Mutations in an antibody Fv designed against the ifkC RWD domain

The target is the RWD domain of the probable serine/threonine-protein kinase ifkC from Dictyostelium discoideum.

Target sequence: MELEALQAIFNDEFITMDPIIINRNMDTIIEGIKPIRESARFRITIKPYVGDDEKCFVSIYLVVGFPEKYPVVLPSIQVLVNKGLPQKKAIELEEKLIRESQGKIGNIMIFDLCEIAKDFLNEN

Starting Fv, with heavy (H:) and light (L:) chains each numbered sequentially: VH: QITLKESGPTLVKPTQTLTLTCTFSGFSLYNAHIAVSWIRQPPGKALEWLASINNIDVKYYNPSLKSRLTVTKDTSKNQVVLTMTNMDPVDTATYYCARTYLYLFAYWGQGTLVTVSS VL: DIQMTQSPSSLSTSVGDRVTITCRASQDLDDLVAWYQQKPGKAPKLLIYDASKLASGVASRFSGSGSGTDFTFTISSLQPEDVATYFCQQTYMQNATFGQGTKLEIK

Predicted starting complex, target first:
Amino acid sequence: MELEALQAIFNDEFITMDPIIINRNMDTIIEGIKPIRESARFRITIKPYVGDDEKCFVSIYLVVGFPEKYPVVLPSIQVLVNKGLPQKKAIELEEKLIRESQGKIGNIMIFDLCEIAKDFLNEN
Amino acid sequence: QITLKESGPTLVKPTQTLTLTCTFSGFSLYNAHIAVSWIRQPPGKALEWLASINNIDVKYYNPSLKSRLTVTKDTSKNQVVLTMTNMDPVDTATYYCARTYLYLFAYWGQGTLVTVSS
Amino acid sequence: DIQMTQSPSSLSTSVGDRVTITCRASQDLDDLVAWYQQKPGKAPKLLIYDASKLASGVASRFSGSGSGTDFTFTISSLQPEDVATYFCQQTYMQNATFGQGTKLEIK
Repeated sequence: MELEALQAIFNDEFITMDPIIINRNMDTIIEGIKPIRESARFRITIKPYVGDDEKCFVSIYLVVGFPEKYPVVLPSIQVLVNKGLPQKKAIELEEKLIRESQGKIGNIMIFDLCEIAKDFLNEN
Repeated sequence: QITLKESGPTLVKPTQTLTLTCTFSGFSLYNAHIAVSWIRQPPGKALEWLASINNIDVKYYNPSLKSRLTVTKDTSKNQVVLTMTNMDPVDTATYYCARTYLYLFAYWGQGTLVTVSS
Repeated sequence: DIQMTQSPSSLSTSVGDRVTITCRASQDLDDLVAWYQQKPGKAPKLLIYDASKLASGVASRFSGSGSGTDFTFTISSLQPEDVATYFCQQTYMQNATFGQGTKLEIK
């Protein structure tokens, strides 16, 4: 349901990816990372709201991973720069989205997070 | 222990395509901020970043070389492959792969010298 | 592209001397600069990140400072094993750019 809606809203800017499955291995031992089992993974290209005649100089990828119990369990949320945004701002946005997601546990949330990201890009 | 190793030809003729493979161990591409990057260094000259690829297949290329570069990965083999077309003698360099986290290069392969000459 | 301009290009000093190398950026980077050591025939080694933070396992005689456009790398007391080329990197944008390097030698 949520994935179908996101696909319809974002169209070619919504790209599905292979879910991450990490069993106990050298990485989990060395880096202290828990095993991961996702049901879905995707990215959405996020751009600021722009006027009809304006070129977009900033865009990011919102990378989302759903654990099996999403939305009861928080999604994995990462922000990658596509163009124009400094690393410091990308990390600020990522931290902001993670904080916002915590208040939305139990509810589908990805469209709301996309809107927050667009607002952030407009102000920065 | 995290390791990376570059492999491929050490001699290439002008106009040919270079293909290099980075085989890594001790980590996987589990986080979108972790990437494998290719960096080269001509003898006695500065380092030049070429390309990066992360676990979700997002690829970044040096803008000055973008038309010549392709980076791909094979996660089942822990390999990343760089292809660089239309090689020229000025492309003679040591080519490194490195594990990247948030634009930092903390783990490097030993490098491989690629010489471009007739 | 963000240009990183390093000085000096080479430096010859004595064991025990204080060494200072500078890097200037073409734009404000906040504190997003890293410093690397490279010995002949070897891969670079990360020493400093975020202008002043020591990477794991790096000796305390290495330090960094600066913000904005001007950054400084310091070796407080040069040791024989510190003979290498040192260079900065901007970590501000994903298209990494490096300084041209400073070759450090012992008199």

All structures and outcomes described here are computed predictions, not measurements.

1. The first mutation is L to R at position H:102, in CDR-H3, where the leucine rests against I91 on a target helix (target residues carry no prefix). Relative to the starting design, it makes the predicted interaction stronger, and this mutant becomes the baseline. The arginine keeps the I91 contact and adds a salt bridge to E94. It probably suits the helix because its aliphatic stem can cover a hydrophobic residue while its charged tip reaches an acid one turn away.

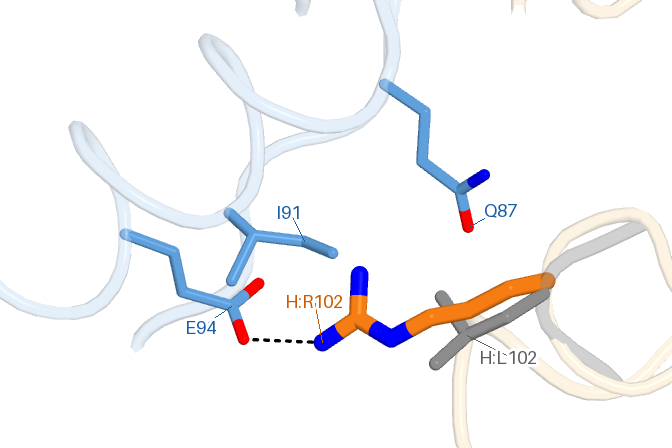
L to R at position H:102, with the old side chain gray, the new one orange, and target residues Q87, I91 and E94 blue. Each close-up shows one of several predicted models, with close polar atoms joined by dashes; only those that persist from model to model count as bonds in the text.

2. R to M at position H:102 replaces the arginine that spans I91 and E94. The mutation is predicted to be unfavorable for binding, and arginine stays. Methionine lies against Q87 and I91 and makes a backbone hydrogen bond to Q87, but the salt bridge is gone. A long, uncharged side chain apparently cannot make up for it.

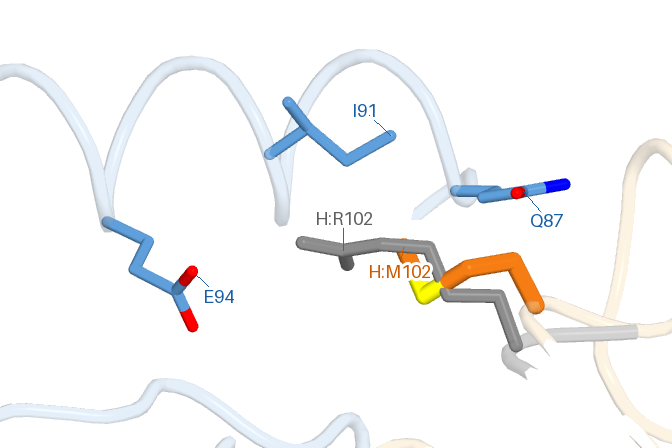
R to M at position H:102, with target residues Q87, I91 and E94.

3. This mutant combines N to W at position H:54, in CDR-H2, with L to Y at position L:32, in CDR-L1. The asparagine only grazes L80, as the leucine does Q87 and K88. Adding the pair should make binding weaker, and neither is kept. Both rings settle against those same neighbors, but the binder shifts, and H:N31 loses its hydrogen bond to Q78. The added bulk may force the move, though neither mutation can be blamed alone.

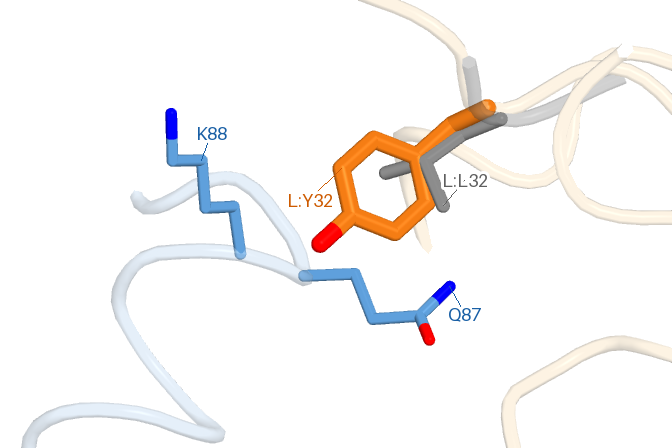
L to Y at position L:32, with target residues Q87 and K88.

4. Y to I at position H:30 alters a CDR-H1 residue that leans on I33 in a target loop. The resulting Fv is predicted to bind about as tightly as the baseline, which stands. Isoleucine also reaches I33, suggesting that this contact needs a hydrophobic surface but no aromatic ring.

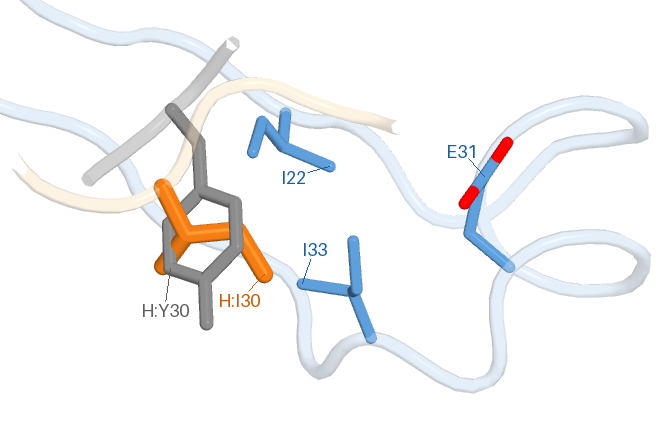
Y to I at position H:30, with target residues I22, E31 and I33.

5. A to L at position H:32 enlarges a CDR-H1 residue that touches L80 and hydrogen-bonds through its backbone to Q78, both on a target strand. The computed effect on binding is essentially null, and the baseline is unchanged. Leucine lies against Q78, but neither it nor H:N31 hydrogen-bonds to that residue. Side-chain contact seems to be traded evenly for polar bonds.

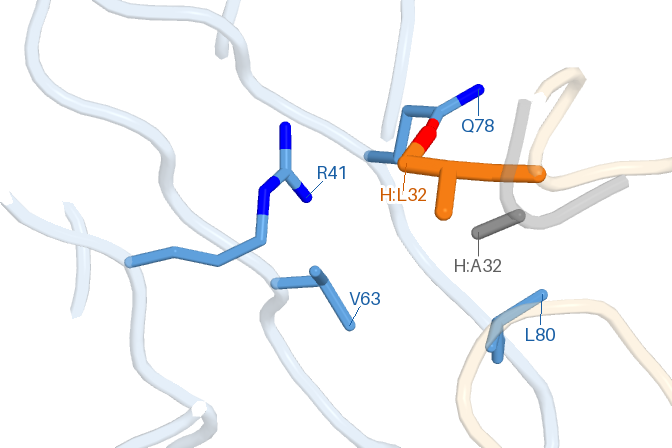
A to L at position H:32, with target residues R41, V63, Q78 and L80.

6. A to L at position H:32 now comes with N to S at position H:55, in CDR-H2. The alanine meets Q78 and L80, while the asparagine just brushes I20. The pair leaves the modelled interaction neither stronger nor weaker, and is not adopted. Leucine covers V63, Q78 and L80, and serine finds no lasting partner. The loss of hydrogen bonds from H:N31 to Q78 and from H:H33 to E94 may offset the broader packing.

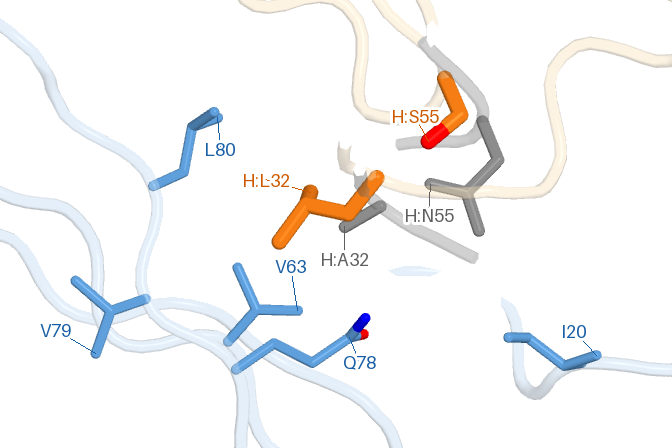
A to L at position H:32 and N to S at position H:55, with target residues I20, V63, Q78, V79 and L80.

7. D to E at position L:30 lengthens a CDR-L1 acid that lies against K88 and forms a salt bridge with it. The mutation is predicted to be neutral for binding, so aspartate remains. Glutamate makes the same contacts, probably because the flexible lysine accommodates either length.

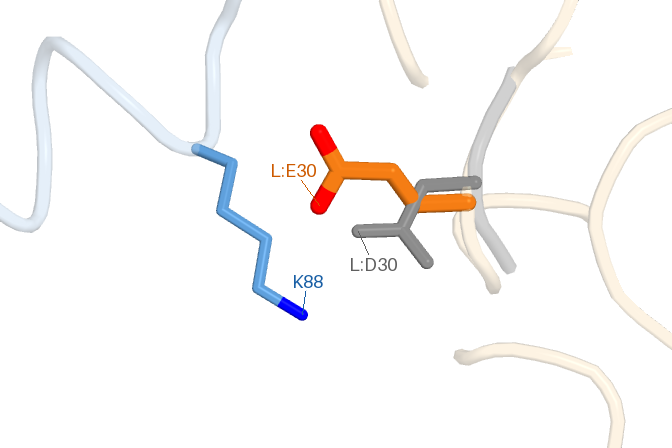
D to E at position L:30, with target residue K88.

8. L to S at position L:32 shrinks the leucine that skims Q87 and K88. Adding it should make binding tighter, and the mutant becomes the baseline. Serine makes only glancing contact with K88, and L:D30 no longer rests against that lysine, so the contacts do not explain the gain. A small polar group may simply be more comfortable than leucine beside a charge.

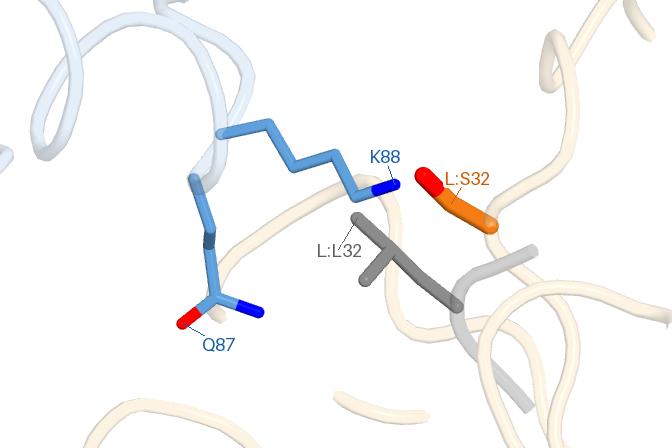
L to S at position L:32, with target residues Q87 and K88.

9. T to Q at position L:91 changes a CDR-L3 residue whose backbone hydrogen-bonds to Q87. The mutant is expected to bind about as tightly as the baseline, and threonine is retained. Glutamine loses that bond and scarcely reaches Q87. Gains elsewhere, including a salt bridge from L:D30 to K88, may compensate.

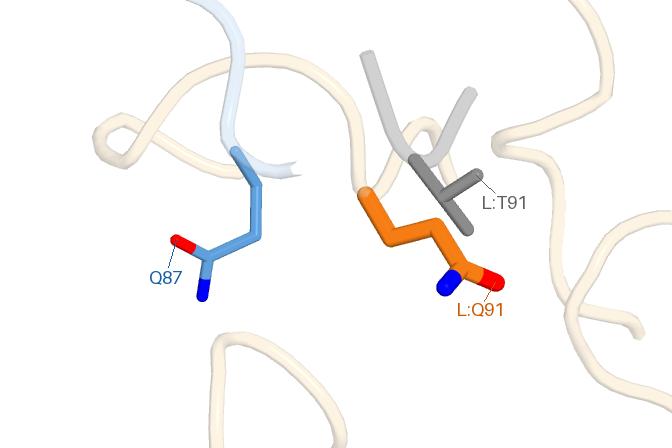
T to Q at position L:91, with target residue Q87.

10. A to L at position H:32 is paired with A to D at position H:106, in CDR-H3. In the current baseline, neither alanine touches the target consistently. The predicted effect on binding is favorable, and both mutations enter the baseline. Leucine rests on Q78, while aspartate has no steady target partner. The leucine is neutral alone on the earlier baseline, which hints at an indirect role for aspartate, but neither is isolated here and the credit belongs to the pair.

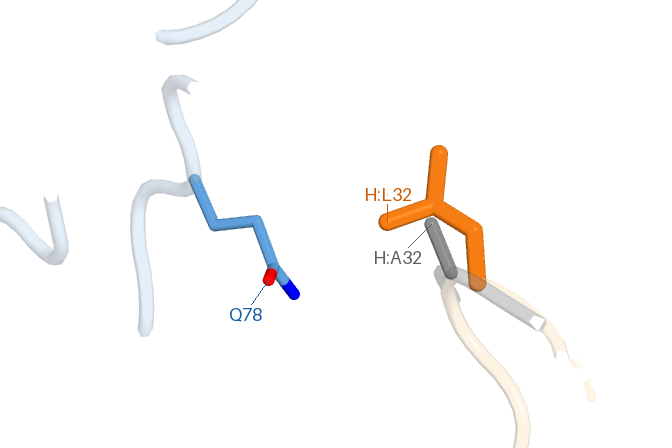
A to L at position H:32, with target residue Q78.

11. S to L at position H:28 replaces a CDR-H1 serine in faint contact with the target's I30. Relative to the baseline, the predicted interaction is neither stronger nor weaker, so serine stays. Leucine meets I29 and I33, but H:Y60 loses its hydrogen bond to the V81 backbone, and H:R102 switches its salt bridge from E94 to E95. The gains and losses appear to cancel.

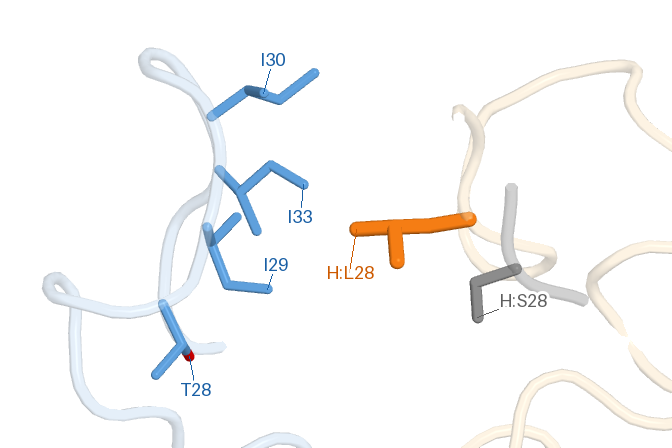
S to L at position H:28, with target residues T28, I29, I30 and I33.

12. T to H at position L:91 returns to the threonine whose backbone bonds to Q87. The mutation is computed to be unfavorable for binding and is dropped. Histidine preserves that bond, so the local contact does not explain the result. The cost may lie in the heavy chain, which gains hydrogen bonds to N23 but loses the contacts of H:Y30 with I22 and H:Y60 with V81.

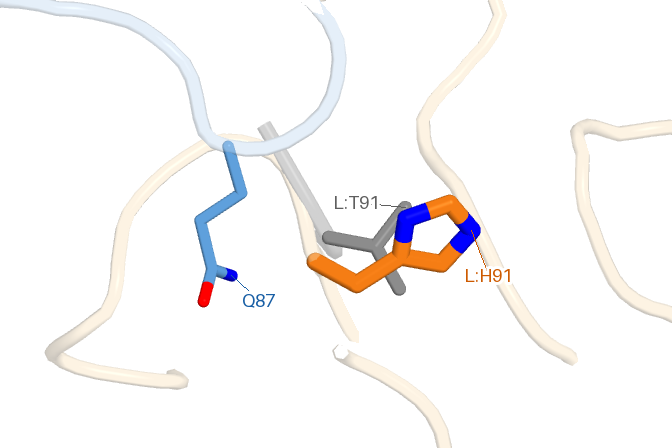
T to H at position L:91, with target residue Q87.

13. Y to I at position H:30 is tried on the current baseline, where the tyrosine lies against the target's I22 and I30. The change should make little difference to binding, and tyrosine is kept. Isoleucine holds on to I22 alone, while H:H33 gains packing against E94. Again, either hydrophobic side chain seems adequate.

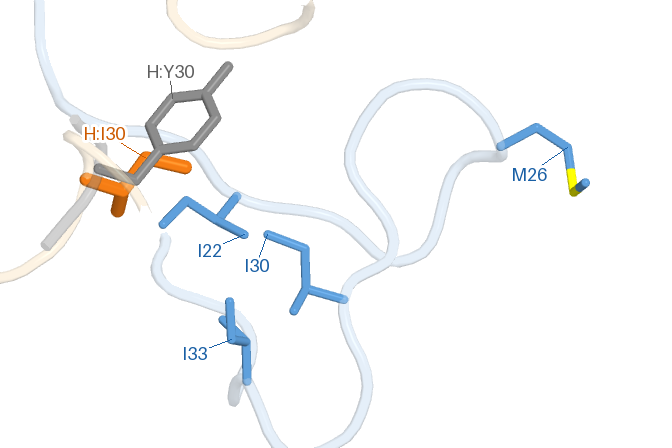
Y to I at position H:30, with target residues I22, M26, I30 and I33.

14. R to G at position H:102 removes the side chain that covers I91 and pairs with E94. The result is a looser predicted binder than the baseline, which keeps its arginine. Glycine makes no lasting target contact, and H:H33 also loses its hydrogen bond to E94. Since leucine, methionine and glycine all fall short of arginine, the combination of reach and positive charge is probably what matters.

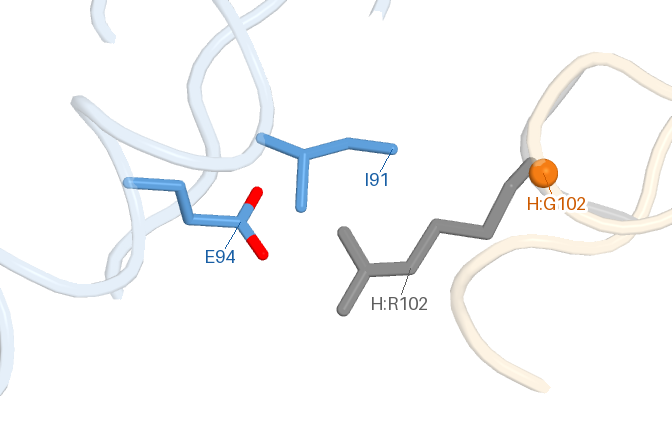
R to G at position H:102, with target residues I91 and E94.

15. I to N at position H:56, in CDR-H2, is combined with T to Y at position L:91. The isoleucine sits against V63 and Q78, and the threonine backbone bonds to Q87. Their joint computed effect on binding is essentially null, and neither is adopted. Asparagine touches M17 and V63 and hydrogen-bonds to R41 and Q78, while tyrosine keeps the backbone bond. H:Y103 loses its contact with K88. The new hydrogen bonds may only repay the cost of burying an amide, or the two mutations may offset each other.

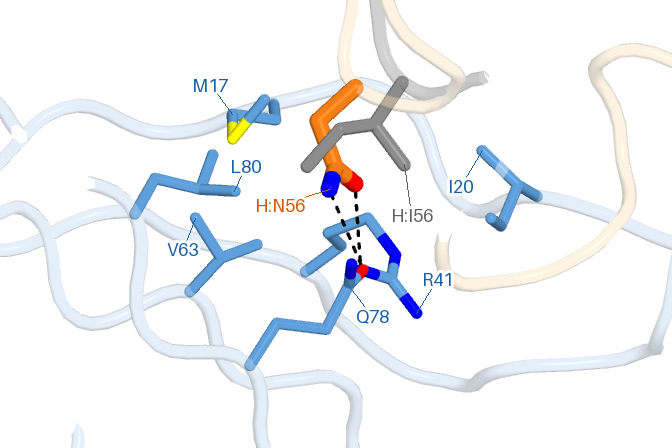
I to N at position H:56, with target residues M17, I20, R41, V63, Q78 and L80.

The best design overall is mutant 10, carrying L to R at position H:102, L to S at position L:32, A to L at position H:32 and A to D at position H:106. It is predicted to bind far better than the starting Fv, with moderate confidence in the modelled interface.

Final sequence: VH: QITLKESGPTLVKPTQTLTLTCTFSGFSLYNLHIAVSWIRQPPGKALEWLASINNIDVKYYNPSLKSRLTVTKDTSKNQVVLTMTNMDPVDTATYYCARTYRYLFDYWGQGTLVTVSS VL: DIQMTQSPSSLSTSVGDRVTITCRASQDLDDSVAWYQQKPGKAPKLLIYDASKLASGVASRFSGSGSGTDFTFTISSLQPEDVATYFCQQTYMQNATFGQGTKLEIK

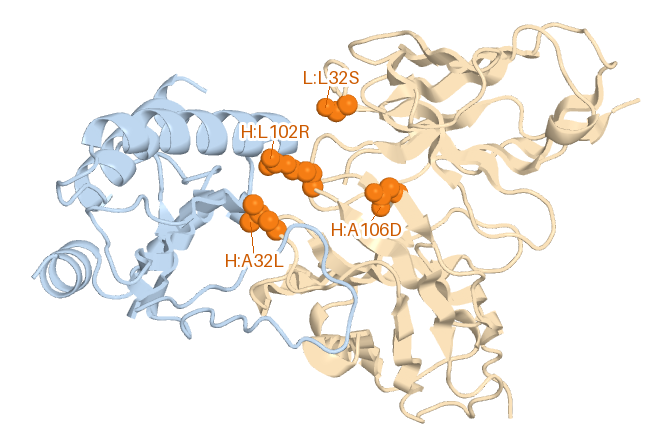
The whole final complex, with the target pale blue, the binder pale orange, and side chains that differ from the start as orange spheres.

Against the target helix, the predictions favor a long, positive side chain at H:102 to cover I91 and pair with E94, which H:H33 also hydrogen-bonds. H:Y103 lays its ring across Q87, K88 and I91. Around K88, the favored arrangement has acids at L:31 and L:50 forming salt bridges, and a small polar residue at L:32. The backbone of L:91 to L:93 holds Q87, while L:Y92 and L:M93 cover the loop from G84 to P86.

On the strands, the favored design sets hydrophobic residues at H:32, H:56 and H:58 against V63, Q78 and L80, with H:Y60 bonding to the V81 backbone. Leucine at H:32 shows a gain only alongside aspartate at H:106, and either tyrosine or isoleucine at H:30 serves the loop isoleucines. The predictions disfavor the uncharged residues tried at H:102, histidine at L:91, and large aromatics placed together at H:54 and L:32. They give little reward to new contacts that come at the expense of existing hydrogen bonds.